Tuning a minibinder against a halobacterial PIN domain protein

The target, a PIN domain-containing protein from Halobacteria: MSRYTADGVAMARYLIDRLPPAVDELFERAEQGIDVIEAPTVTVSEAIWTTVNKKEIAGVTVDTTPNAVLRGLVNDGPVQIAPADEQDLAVAGSLIDHYTLHDALLIANHRVRGTEAVITKDEAFASEATVWR

The starting design, a 71-residue minibinder: MPTRITDADIFQRLLNILLRRRERRKRESPSPEAYRRVAREYDEQAERIAEDLLPDDDEEARRAVARRLRR

Folding the sequences together gives this model.
């Protein structure tokens, strides 16, 4: 059983079926409980707002409600919420010189929870193990 | 490959996940009673999700869900 931390873009792309093959396989494994995909609240919130408020993502017209997005990702979907605690905040605080607050919280959650990699398209996470293929 | 995603498409993805889980749990069931309990639990979950995500006035979608669950 392997554990991963997902960013908001990855989760939005999951819902619209626009993941690269290796990431698609990770989400399929999480759907079946073979592996675990976690996400901090901040990236789940981003995924909800992005899919609801953008009319188009990666060439796909998106017309969804927040409740459907939340159910599709977390409540009945493959993603587990990994809430931030005081340790997450301390680690994020050490990162804000180099990252936005959003990205600092994502990296902090990944480090504190000890997941194997961050599922992200963003190449700016050079210091972290990442997956996007 | 779809070029439009709505709540109904999210529901279909969730239903496919549930049906795969139901089949795996049925194969792992140690008794006929456990098998029937598994089937009922997943069918009830699928019905709750349909109530949340499918409009009341889409009776054909709701009937299609019922047909898939009976297979």
């Amino acid at each position: 059983m392997s554990r991963y931390t997902a960013d908001g873009v990855a989760m939005a792309r999951y819902l619209i079926d626009r993941l690269p093959p290796a990431v698609d396989e990770l989400f399929e494994r999480a759907e079946q409980g073979i592996d675990v995909i976690e996400a901090p609240t901040v990236t789940v919130s981003e995924a909800i707002w992005t899919t609801v408020n953008k009319k188009e993502i990666a060439g796909v017209t998106v017309d969804t409600t927040p409740n459907a997005v939340l159910r599709g990702l977390v409540n009945d979907g493959p993603v587990q919420i990994a809430p931030a605690d005081e340790q997450d905040l301390a680690v994020a605080g050490s990162l804000i010189d180099h990252y936005t607050l959003h990205d600092a919280l994502l990296i902090a959650n990944h480090r504190v929870r000890g997941t194997e990699a961050v599922i992200t398209k963003d190449e700016a996470f050079a210091s972290e193990a990442t997956v996007w293929r | 490959m779809p070029t439009r995603i709505t709540d109904a498409d999210i529901f279909q993805r969730l239903l496919n996940i549930l049906l795969r889980r139901r089949e795996r749990r049925k194969r792992e069931s140690p008794s006929p009673e456990a098998y029937r309990r598994v089937a009922r639990e997943y069918d009830e979950q699928a019905e709750r999700i349909a109530e949340d995500l499918l409009p009341d006035d889409d009776e054909e979608a709701r009937r299609a869900v019922a047909r898939r669950l009976r297979r």

The site combined helical target residues, including Y14, I16, E31, A68 and R71, with loop residues such as R18, V60 to T65, and D76. The binder met it with an N-terminal loop and two helices. All structures and binding changes here were computed, and none was confirmed by measurement. Each design was made from the best one so far, called the parent.

The first swap, M to T at position 1, was likely neutral for binding. At the tip of the binder's loop, methionine had rested against target R18, whereas the shorter threonine only grazed D17 and R18. That contact seemed to matter little, and the starting design remained the parent.

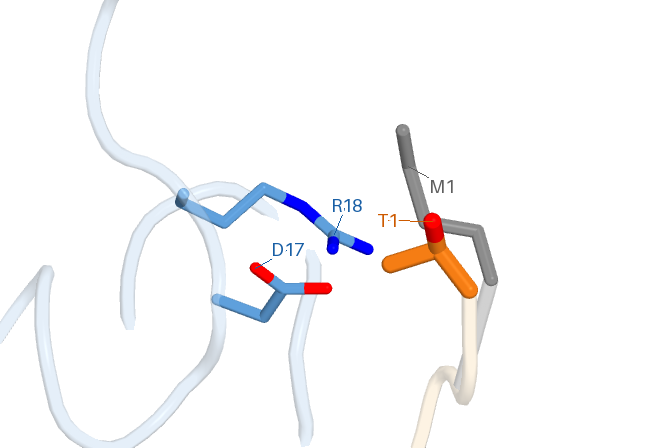
M to T at position 1 near target D17 and R18, with the old side chain gray, the new one orange and target residues blue. The close-ups each come from a single predicted structure, whose polar contacts are dashed; a bond that most other predictions lack is treated as absent in the text.

Swapping R to L at position 24 enhanced predicted affinity. The arginine, in the first helix, had only brushed target Q32, and leucine made no lasting contact with the target. Elsewhere, binder D52 gained a hydrogen bond to target N67. Any benefit was probably indirect, perhaps through leucine's affinity for helical structure or the removal of a charge from an arginine-rich stretch. This design became the parent.

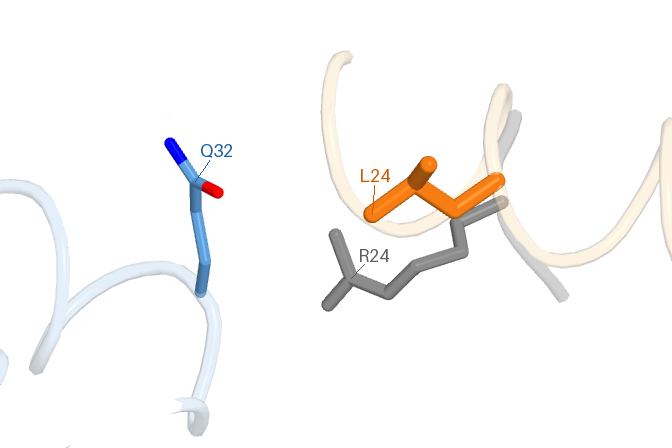
R to L at position 24, with target Q32.

The design with I to V at position 5 was predicted to bind about as strongly as the parent. Valine kept this loop residue's nonpolar contacts with target I16 and V60 and its backbone hydrogen bonds to T61 and D63, while binder P2 settled against target D17. One methyl group appeared dispensable, but the parent was unchanged.

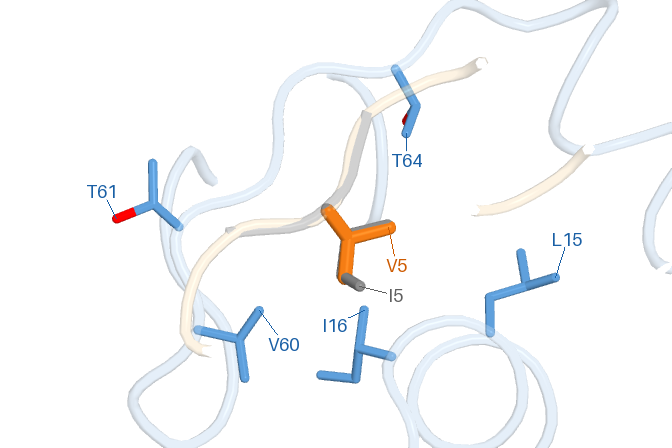
I to V at position 5, with target I16, V60 and T61.

With R to K at position 13, modelled binding held steady. Like arginine, lysine lay against target Y14 and hydrogen-bonded to its backbone. The salt bridges from binder positions 13 and 20 to target E31 both disappeared, at no evident net cost. The parent kept its arginine.

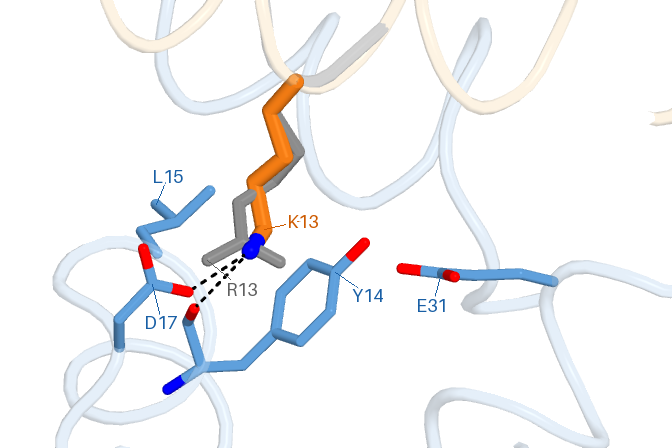
R to K at position 13, with target Y14 and E31.

Changing I to T at position 17 was likely very detrimental to binding. Threonine still touched target E31 from the first helix. Binder R13 gained a salt bridge to target D17, and binder D52 lost its bond to N67. These changes hardly explained so large a drop, though a small polar residue may have covered this surface poorly and made a less stable helix.

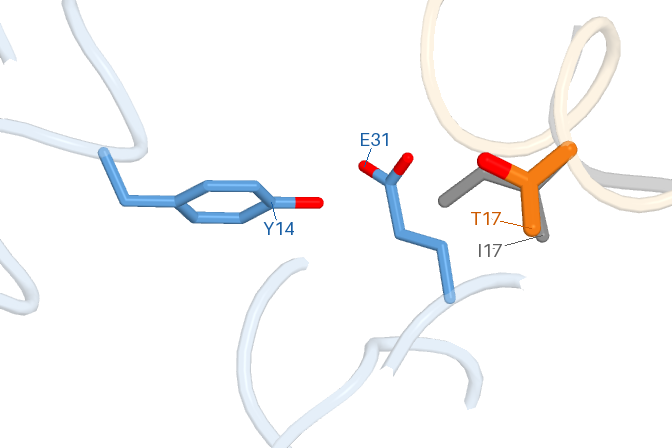
I to T at position 17, with target Y14 and E31.

The swap of L to I at position 14 raised predicted affinity. Both isomers sat against target R71, G72 and D76, but the surroundings adjusted. Binder R13 gained contact with target L15 and lost its salt bridge to E31, while binder I49 came against target R71 and binder D52 eased away, keeping its salt bridge. Isoleucine branches closer to the backbone, which may have suited the surface around the small G72. This became the parent, carrying both L24 and I14.

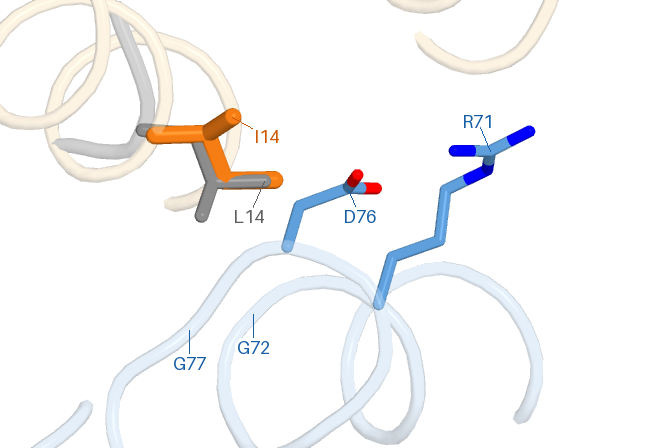
L to I at position 14, with target R71, G72 and D76.

The design with L to W at position 53 appeared, in the prediction, to bind less strongly than the parent. Tryptophan touched the same target residues from the second helix, A68 and R71. However, binder I14 and I49 lost contact with R71, and binder R13 traded target L15 for E31. The bulky ring may have disturbed the fit around R71, despite added contact there from binder D52, including a backbone hydrogen bond.

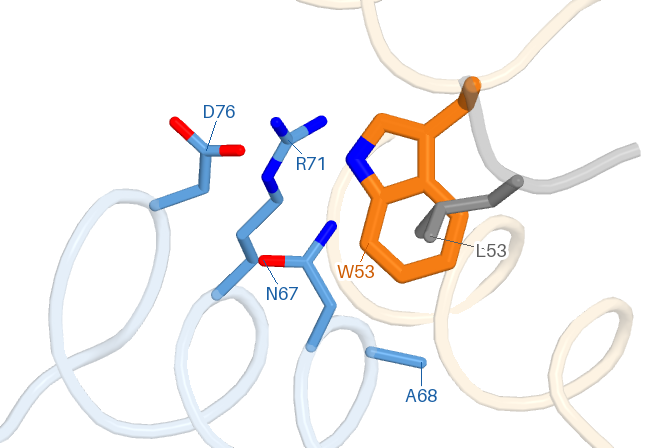
L to W at position 53, with target A68 and R71.

With R to K at position 13, now on the newer parent, predicted binding was essentially unchanged. Lysine preserved the contacts with target Y14 and L15 and added a salt bridge to D17. Either long, positive side chain seemed to serve, and the swap was not kept.

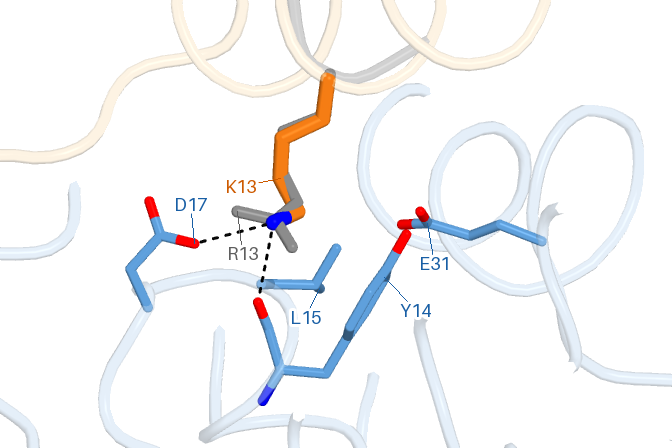
R to K at position 13, with target Y14, L15 and D17.

Replacing R with W at position 20 was likely very harmful to binding. Arginine had formed a salt bridge with target E31 and leaned on Q32. The tryptophan design could not be placed reliably on the target, so its contacts were unknown. That bridge had vanished harmlessly in an earlier design, so the ring's bulk may have mattered as well as the lost charge.

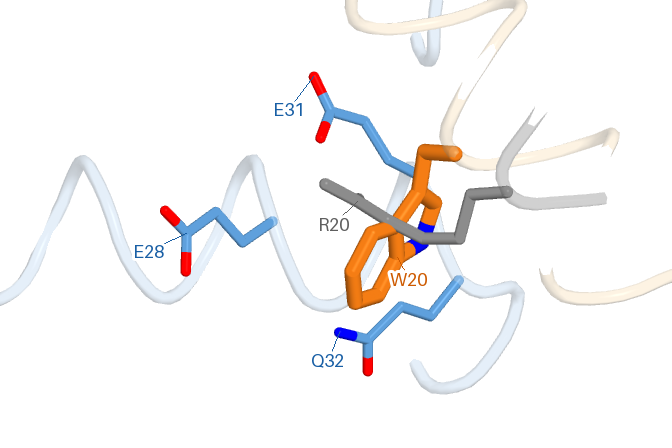
R to W at position 20, with target E28, E31 and Q32.

The swap of I to L at position 49 sharply reduced predicted affinity. From the second helix, isoleucine had pressed against target R71 and D76, which leucine scarcely reached. Binder D52 lost its bond to target N67, and binder R13 again traded L15 for E31. Since the isomers are equally large and similarly greasy, shape was the probable cause.

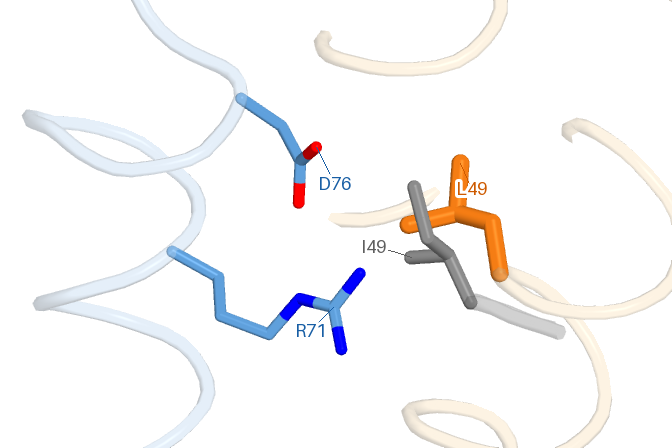
I to L at position 49, with target R71 and D76.

The design with M to Y at position 1 was expected to bind about as well as the parent. Tyrosine made only glancing contact with target R18, where methionine had lain more closely. The end of the chain again seemed tolerant, and methionine stayed.

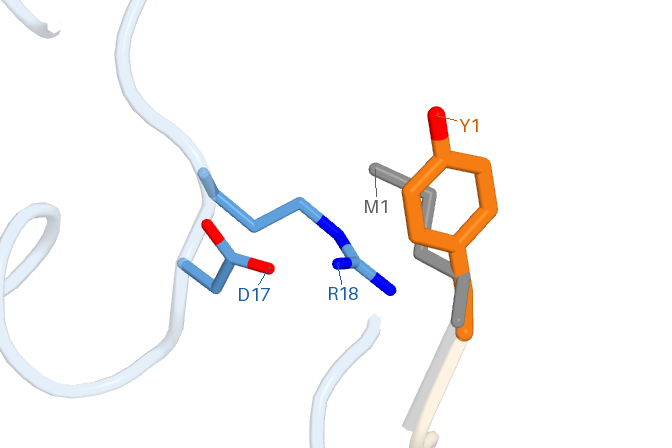
M to Y at position 1, with target D17 and R18.

With I to D at position 49, modelled binding weakened greatly. Aspartate replaced the nonpolar contact with a salt bridge to target R71, but also put its negative charge near target D76. Binder L53 lost contact with target A68, which binder F11 now touched, and the D52 bond to N67 went too. Repulsion probably compounded the loss of isoleucine's fit.

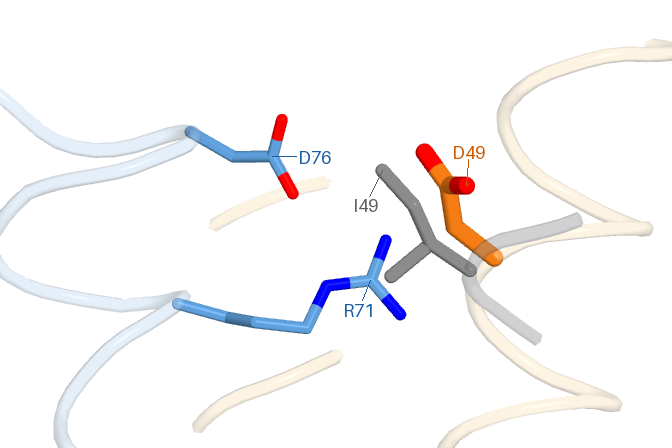
I to D at position 49, with target R71 and D76.

Changing I to F at position 49 was likely very damaging to binding. Although larger, phenylalanine held no stable contact with target R71, D76 or their neighbours. Binder L53 and D52 lost the same contacts as in the aspartate design. Together, the swaps here suggested a need for isoleucine's particular shape that hydrophobicity alone could not meet.

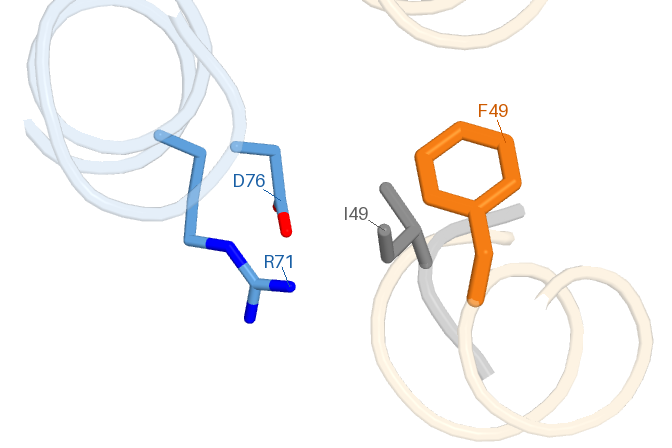
I to F at position 49, with target R71 and D76.

The swap of Q to D at position 45 greatly lowered predicted affinity. Glutamine, in the second helix, had hydrogen-bonded to target D76. Aspartate is shorter, normally cannot donate that bond and shares D76's charge, and it made no lasting target contact. Binder I49 also came away from R71 and D76, while binder F11 met target A68 and R71. The glutamine may therefore have helped seat this helix.

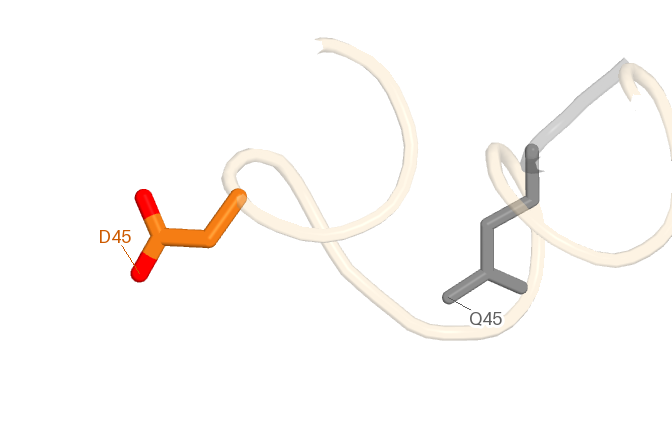
Q to D at position 45, with the old binder laid onto the new pose and no target residue close enough to draw.

The design with I to F at position 5 was predicted to bind more weakly than the parent. The backbone bonds to target T61 and D63 survived, as did contact with I16, but the ring left V60 for L15 and T64. Binder P2 lost its hydrogen bond to target R18, R4 left target T61, and I49 left target R71. The ring was probably too large for the loop to lie as before.

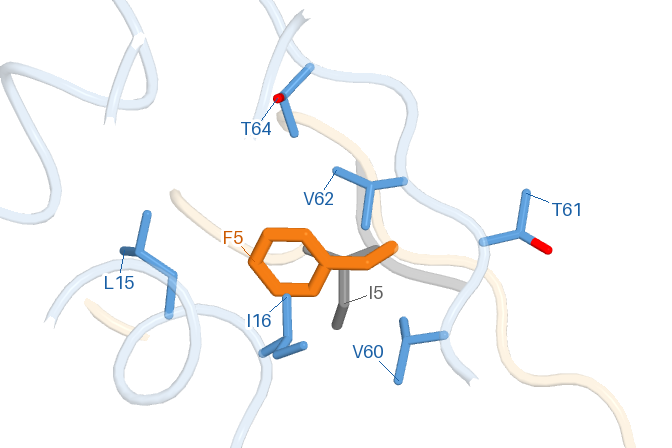
I to F at position 5, with target L15, I16, V60 and T64.

With I to V at position 5, repeated on the current parent, computed binding stayed level. Valine retained the contacts with target I16 and V60 and the backbone pairing with T61 and D63. A compact, branched side chain apparently sufficed, and isoleucine remained.

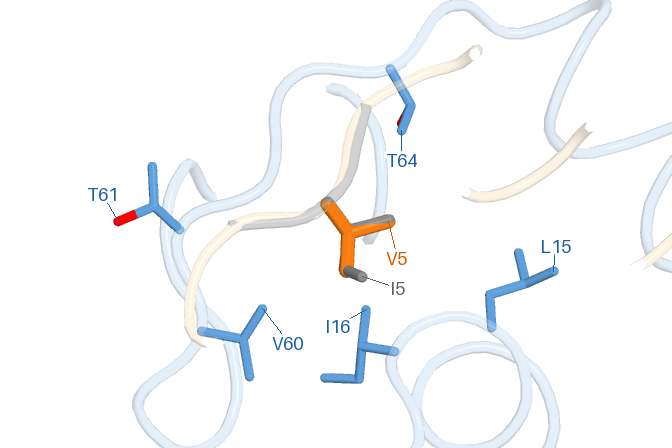
I to V at position 5, with target I16, V60 and T61.

Swapping I to F at position 17 was likely very unfavorable for binding. Phenylalanine still touched target E31 but also reached D76, G77 and P78, and the binder shifted on the target. Binder D7, I10 and R20 lost their close fit against target T65, V69 and Q32, respectively. Taken with the threonine result, this suggested that the position needed a medium-sized nonpolar residue.

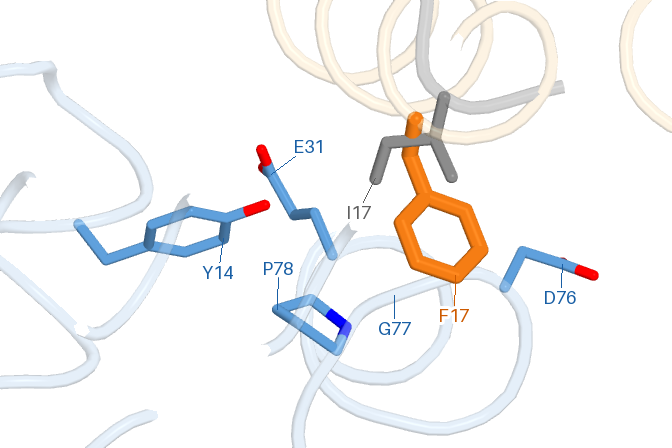
I to F at position 17, with target E31, D76, G77 and P78.

The best design overall carried R to L at position 24 and L to I at position 14. It had a confidently modelled interface and was predicted to bind far better than the start.

Its sequence: MPTRITDADIFQRILNILLRRRELRKRESPSPEAYRRVAREYDEQAERIAEDLLPDDDEEARRAVARRLRR

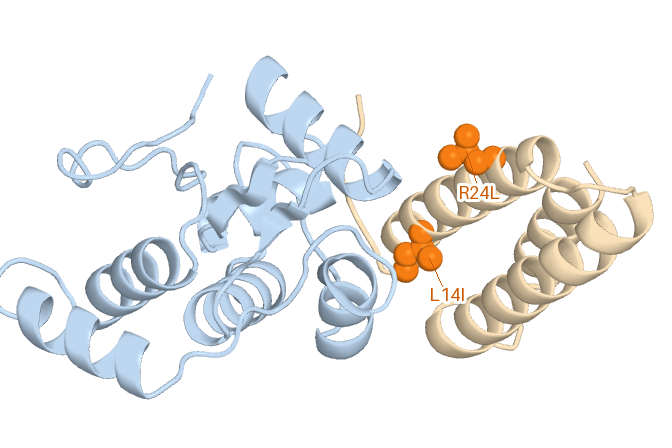
The final complex, with the target pale blue, the binder pale orange and the side chains that differ from the start as orange spheres.

For this target, the predictions favored a binder loop that paired its backbone with target T61 and D63, with isoleucine or valine at position 5 against I16 and V60. On the first helix, they favored isoleucine at 14 over target G72, isoleucine at 17 and arginine at 20 beside target E31, and either arginine or lysine at 13 against target Y14. On the second, they favored glutamine at 45 as a hydrogen-bond donor to target D76, isoleucine at 49 against R71 and D76, and leucine at 53 against A68 and R71. Binder D7, I10, R21 and D52 also contacted the target but were never varied. Position 1 was forgiving, and leucine was preferred to arginine at 24, outside the interface.

The predictions disfavored aromatic rings at binder positions 5, 17, 20, 49 and 53, threonine at 17, and aspartate at 45 or 49, near target D76. Even leucine and isoleucine were not interchangeable at 14 or 49, where a well-shaped side chain appeared to be worth more than an extra salt bridge.